The binder covers a patch of strands and adjoining loops on an RND transporter from Burkholderiales, where methionines and other nonpolar side chains lie between lysines. The target sequence may be just one domain of that protein. The binder is a 118-residue nanobody, numbered sequentially along its chain rather than by an antibody scheme. Every structure and every verdict on binding here is computed, and none is measured.

Target sequence: MGNMESGEMGKMDHGAMGQQSSSMIPGEVKKIQKDTGKITLKHGPMKDLNMPAMTMVFRVKDPAMLSNIKVGDQVNFMAEKANGALVVTAIEVAK

Starting nanobody: QVQLVESGGGLVRPGGSLRLSCAASGSSFRFLNMGWYRQAPGKQRELVARIDFSGDTTYADSVKGRFTISRDNAKNAVYLQMNSLKPEDTAVYYCNARDLQDPDKEYWGQGTQVTVSS

Predicted structure:
């Protein structure tokens, strides 16, 4: 459904004080490990991290990010490298 | 499942150079973050240098400008070029790998001795 022509400038600024280097990456949640703050995502390409589309385990910056996400969800997320580790910095269900 | 084998250690005089090698097997090397750590007698193991899957490097302050880490994905190998060696660089040097596809999996080699002495 969602093809509302006037795409283009939907980027909002007021939540983007630190990390606005790229758009969010699409992914599918394959596993959630709330006890250790990890999420396994089958994700699209992440050019800013030099990664192709693949399935990877990420740490989450804040375990509360996992509260409303379940296995099988389609999500959009942002991630960064921190000391060689991959860390999700924002994630939302894509529907 | 990853095995790491270090080589290139030895005895060298102060001011000398050594090149350490670490050969990796048993997993997709391209998705391993690689590193070198060292442990001197009576001291805690410490980071020396890291190189991530994209080639970005990090060095301990004590080795910056003297040591260079590099990787060769075609040979499944990581290297540590150590120049201007000092007696305080004497340690067992360990290769380390962390799997980006499972960051809980961390692998260590058995180590190679580097001794810097007159």
């Amino acid at each position: 459904m969602g093809n509302m022509e006037s795409g283009e400038m939907g980027k909002m600024d007021h939540g983007a004080m630190g990390q606005q280097s790229s758009s969010m990456i699409p992914g599918e949640v394959k596993k959630i490990q709330k006890d250790t703050g990890k999420i396994t995502l089958k994700h699209g390409p992440m050019k800013d991290l030099n990664m192709p589309a693949m399935t990877m385990v990420f740490r989450v910056k804040d375990p509360a990010m996992l509260s409303n996400i379940k296995v099988g969800d389609q999500v959009n997320f942002m991630a960064e490298k921190a000391n060689g580790a991959l860390v999700v910095t924002a994630i939302e269900v894509a529907k | 499942q990853v095995q790491l084998v270090e080589s290139g250690g030895g005895l060298v005089r102060p001011g000398g150079s050594l090149r350490l090698s670490c050969a990796a097997s048993g997993s997709s090397f391209r998705f391993l973050n690689m590193g070198w750590y060292r442990q001197a007698p009576g001291k805690q193991r410490e980071l020396v240098a890291r190189i991530d899957f994209s080639g970005d490097t990090t060095y301990a302050d004590s080795v910056k400008g003297r040591f260079t880490i590099s990787r060769d994905n075609a040979k499944n190998a990581v290297y540590l070029q150590m120049n201007s060696l000092k007696p305080e660089d004497t340690a067992v040097y360990y290769c380390n790998a962390r799997d980006l596809q499972d960051p809980d999996k961390e692998y260590w080699g058995q180590g190679t001795q580097v001794t810097v002495s007159s």

The starting nanobody, which is the first working design, uses all three binding loops. CDR1 reaches the target's M54 and G84, CDR2 gathers around its K81, and CDR3 lies along the strand from M54 to V57 and extends to K38. All mutations are in the binder.

Design 1 makes N33→S in CDR1, where the asparagine hydrogen-bonds to the backbone of target G84. The result is a poorer predicted binder, with no reliable placement on the target. Serine can also form hydrogen bonds, but it may be too short to reach this backbone.

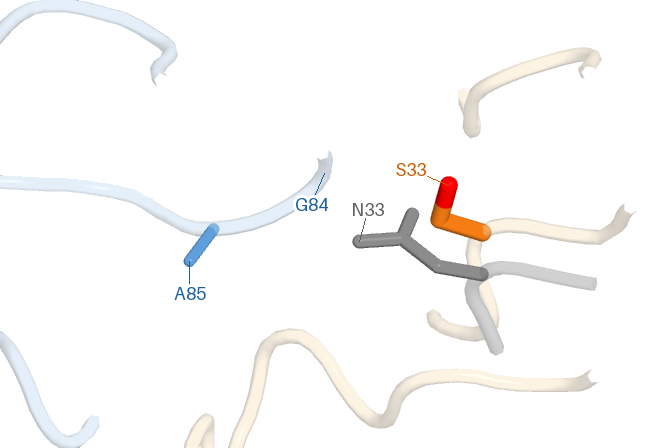
N33→S beside target G84 and A85, with the old side chain in gray, the new one in orange and target residues in blue. Throughout, dashed lines are the polar contacts of just the one model drawn; the text goes by what most predictions agree on, which may be fewer bonds.

Design 2 combines N33→Y with D102→K. N33 supplies the bond to target G84, while D102 in CDR3 only grazes target V57. The calculation strongly disfavors the pair and cannot settle on a pose. Tyrosine may be too large for the asparagine's place, but the charge reversal at 102 could also be responsible.

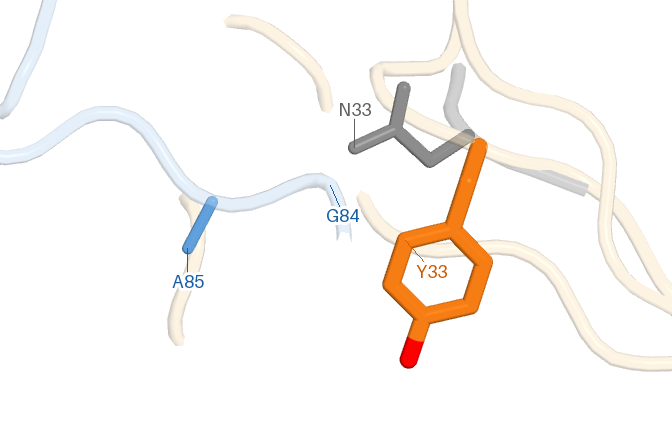
N33→Y near target G84 and A85, laid onto the earlier pose.

Design 3 makes L32→F at a CDR1 position with no lasting contact to the target. By the model, this nanobody is more likely to bind. The phenylalanine makes no steady contact either, so the interface does not explain the gain, though the ring might help shape the loop. F32 enters the working design.

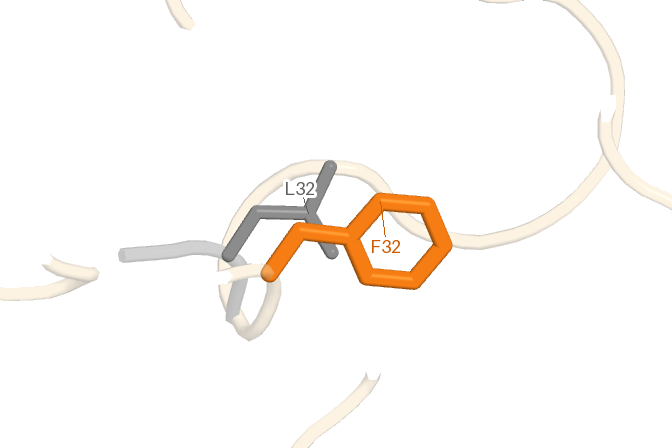
L32→F, with no target residue close enough to draw.

Design 4 introduces D56→W in CDR2, replacing an aspartate that forms a salt bridge with target K81. It is a much poorer predicted binder, and its position on the target is uncertain. Losing the negative charge opposite the lysine and adding a bulky ring are both plausible causes.

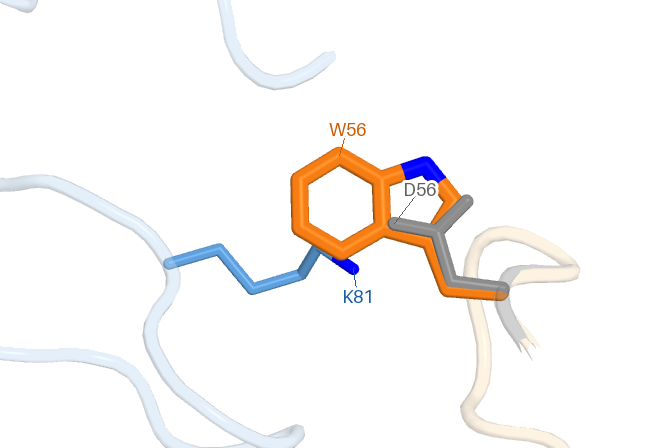
D56→W beside target K81, laid onto the earlier pose.

Design 5 carries two CDR3 mutations, L100→T and D104→W. The leucine rests against target M56, and the aspartate pairs with target K38. The model rates this design far less likely to bind and finds no dependable pose. Threonine offers less nonpolar surface and tryptophan cannot form a salt bridge, so either could account for the loss.

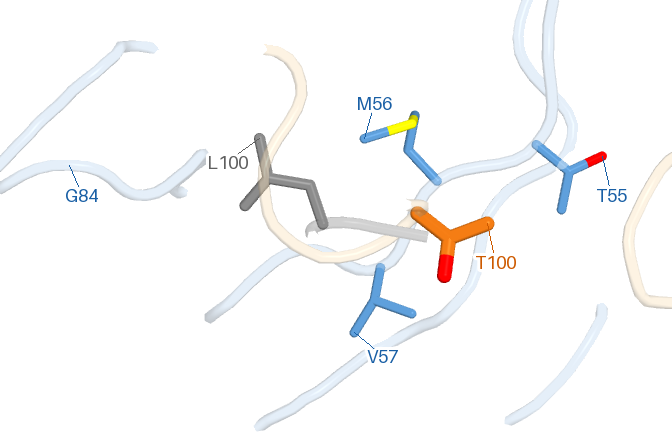
L100→T among target T55, M56, V57 and G84.

Design 6 makes L100→F alone, again changing the side chain that meets target M56. It is heavily disfavored by the calculation, with no well-defined complex. Both residues are hydrophobic, which suggests that shape matters here: a flat, rigid ring may not fit where leucine's branched tip does.

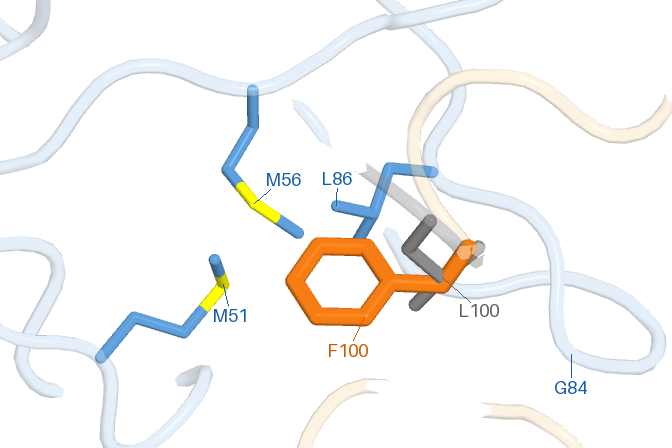
L100→F among target M51, M56, G84 and L86, laid onto the earlier pose.

Design 7 joins N33→R to L100→I, altering the binder's partners for target G84 and M56. Predicted binding is far poorer, and the nanobody has no convincing placement. Arginine is long and charged, while isoleucine branches closer to the backbone than leucine. Either may disturb the fit, and their effects cannot be separated.

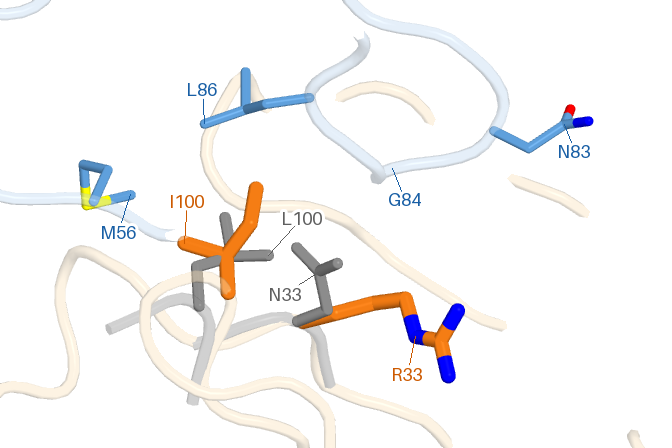
L100→I and N33→R near target M56, N83, G84 and L86, laid onto the earlier pose.

In design 8, D56→N changes a salt-bridge partner of target K81, and L100→H changes the leucine lying on target M56. This pair is much less likely to bind, by the model, which leaves the pose unresolved. Asparagine keeps aspartate's size without its charge, and histidine puts a polar ring in a nonpolar site, so both are suspects.

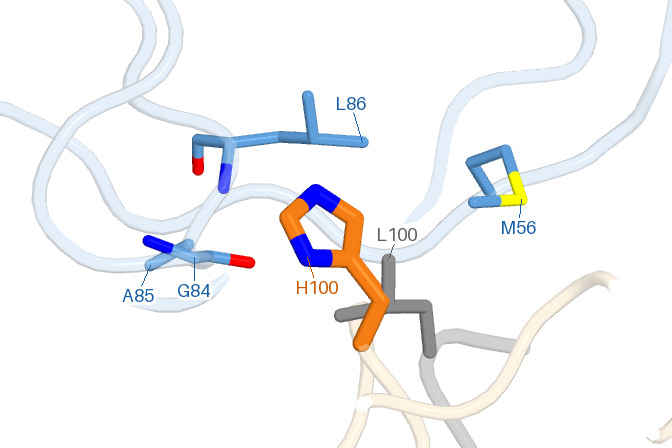
L100→H near target M56, G84, A85 and L86, laid onto the earlier pose.

Design 9 makes D52→N and D56→E in CDR2. Both aspartates form salt bridges with target K81, and D52 also sits against target G84. The calculation strongly disfavors the combination and yields no trustworthy pose. One mutation removes a charge and the other extends its reach, so the lysine may need both acids, closely positioned.

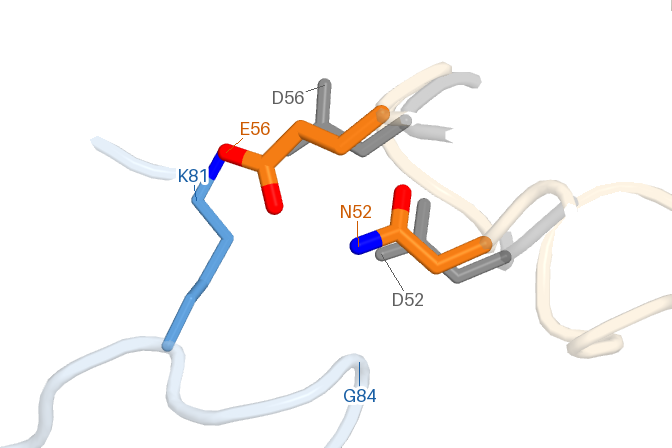
D52→N and D56→E around target K81 and G84.

Design 10 makes D104→N, changing the CDR3 residue that forms the salt bridge to target K38. It is a poorer predicted binder. The asparagine keeps no steady hold on the target, and the pose shifts. Because the two side chains are nearly the same size, charge is probably what secures this edge of the interface.

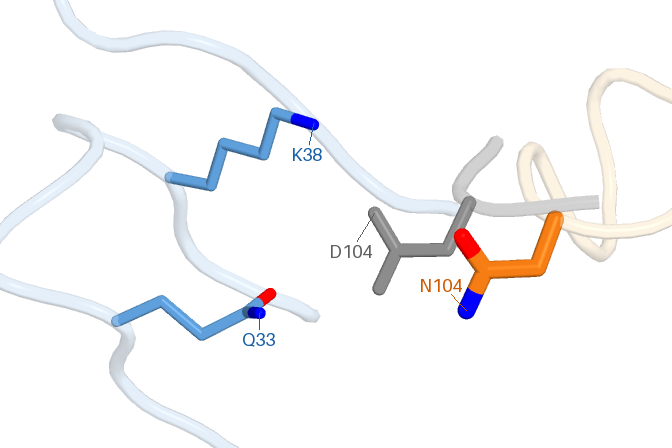
D104→N near target Q33 and K38.

Design 11 introduces S54→T in CDR2, where serine both touches and hydrogen-bonds to target K81. The calculation favors the change, and T54 is carried forward. Threonine makes the same contacts, so they do not account for the improvement. Its methyl group might add a little nonpolar surface beside the lysine.

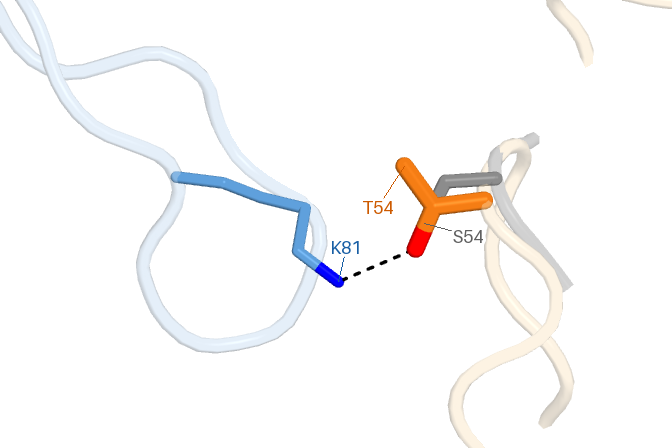
S54→T beside target K81.

Design 12 combines T54→W with L100→Y, replacing the threonine bonded to target K81 and the leucine against target M56. By the model it is far less likely to bind, and no clear pose emerges. Tyrosine may suit position 100 as poorly as phenylalanine does, although the tryptophan could also crowd K81.

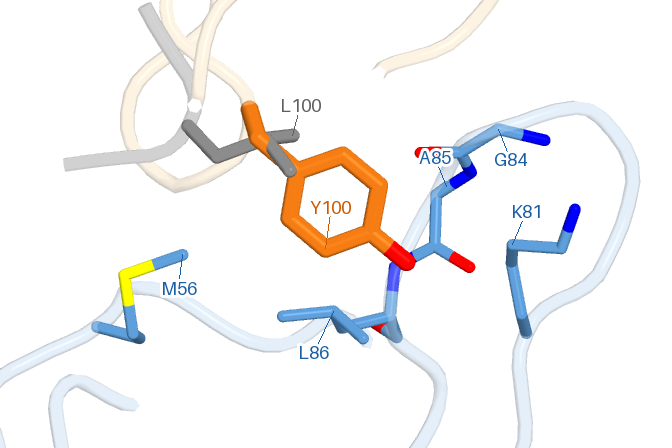
L100→Y among target M56, K81, G84, A85 and L86, laid onto the earlier pose.

Design 13 makes Q101→N in CDR3. The glutamine lies against target M54 and M56 and hydrogen-bonds to the backbone of target T55. The mutant is a poorer predicted binder. Asparagine still touches M56 but loses M54, and it bonds to the backbone of V57 instead. Binder L100 gains contact with target L86, and binder P103 with target K38, apparently without making up the loss. Glutamine's extra length probably lets it reach T55 while covering the methionines.

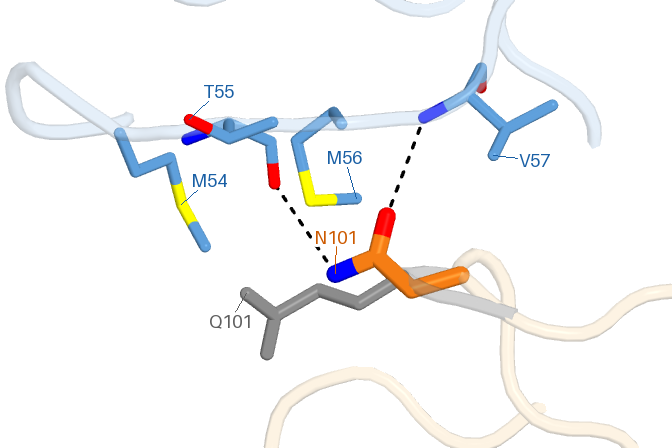
Q101→N along target M54, T55, M56 and V57.

Design 14 makes F31→W in CDR1, where the ring rests on target M51, P52 and M54. This design is more likely to bind, by the model, and becomes the working design. Tryptophan keeps those contacts and also reaches target M56. Its broader ring probably covers more of the methionine patch, whose flexible, polarizable side chains suit aromatic partners.

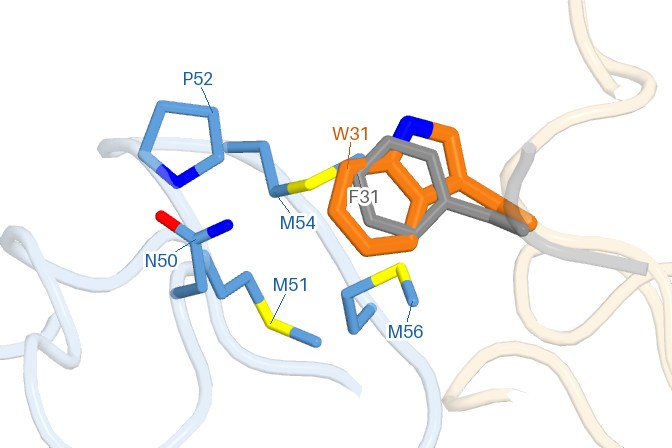
F31→W among target N50, M51, P52, M54 and M56.

Design 15 pairs T54→A with R98→V. The threonine touches and hydrogen-bonds to target K81, whereas the CDR3 arginine has no persistent target contact. The pair gives a better predicted binder, and both mutations are kept. Alanine still touches K81 but cannot make the hydrogen bond, and valine has no steady contact. The contacts therefore do not explain the gain, and this comparison alone cannot assign it to either mutation.

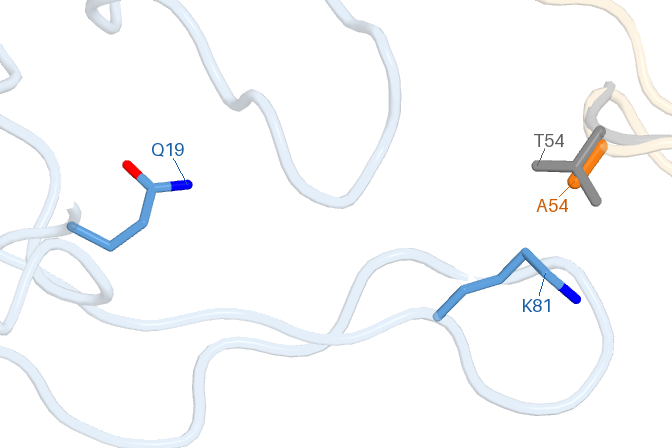
T54→A near target Q19 and K81.

Design 16 makes A54→T, replacing the alanine that touches target K81 while retaining V98. Predicted binding is about the same, so the working design keeps A54. Threonine restores the hydrogen bond, which appears to add little. The comparison also points to R98→V as the source of the preceding gain, perhaps through CDR3's shape or the removal of positive charge near a lysine-bearing surface.

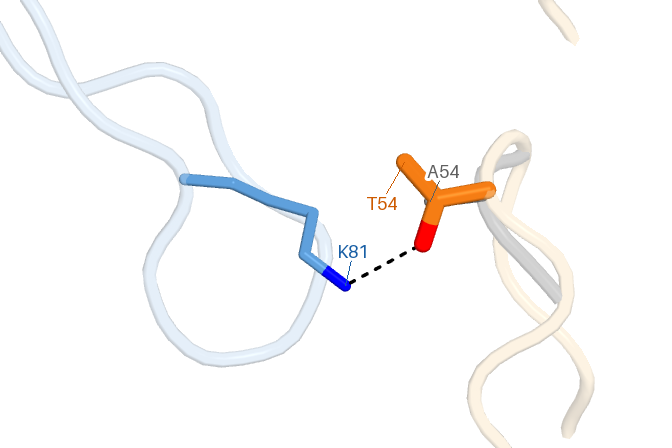
A54→T beside target K81.

The best design overall is design 15, which differs from the start by F31→W, L32→F, S54→A and R98→V. It is a far better predicted binder than the starting nanobody, and its interface is modelled with confidence.

Final nanobody: QVQLVESGGGLVRPGGSLRLSCAASGSSFRWFNMGWYRQAPGKQRELVARIDFAGDTTYADSVKGRFTISRDNAKNAVYLQMNSLKPEDTAVYYCNAVDLQDPDKEYWGQGTQVTVSS

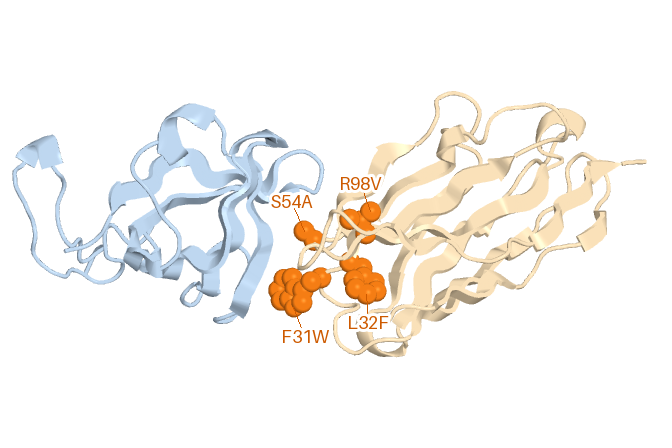
The final complex, with the target in pale blue, the binder in pale orange and side chains that differ from the start as orange spheres.

The predictions favor a binder that covers the target's methionines and meets the flanking lysines with acids. At the nonpolar center, they favor a broad aromatic at binder position 31, over target M51, P52, M54 and M56, and leucine at 100, against M56. Glutamine at 101 and asparagine at 33 appear to have the right reach for the target backbone at T55 and G84. At the edges, binder D52 and D56 pair with target K81, while binder D104 pairs with K38 and hydrogen-bonds to Q33. Binder F53, against target K81 and L86, and P103, against V57, complete the modelled interface but are never varied.

Binder position 54 does about equally well with alanine or threonine, and phenylalanine at 32 and valine at 98 seem to help without steady target contact. The calculations argue against shortening N33 or Q101, giving up the acids that face the lysines, or placing an aromatic ring at 100. Every design that replaces L100 is a far poorer predicted binder, although only phenylalanine is tested alone.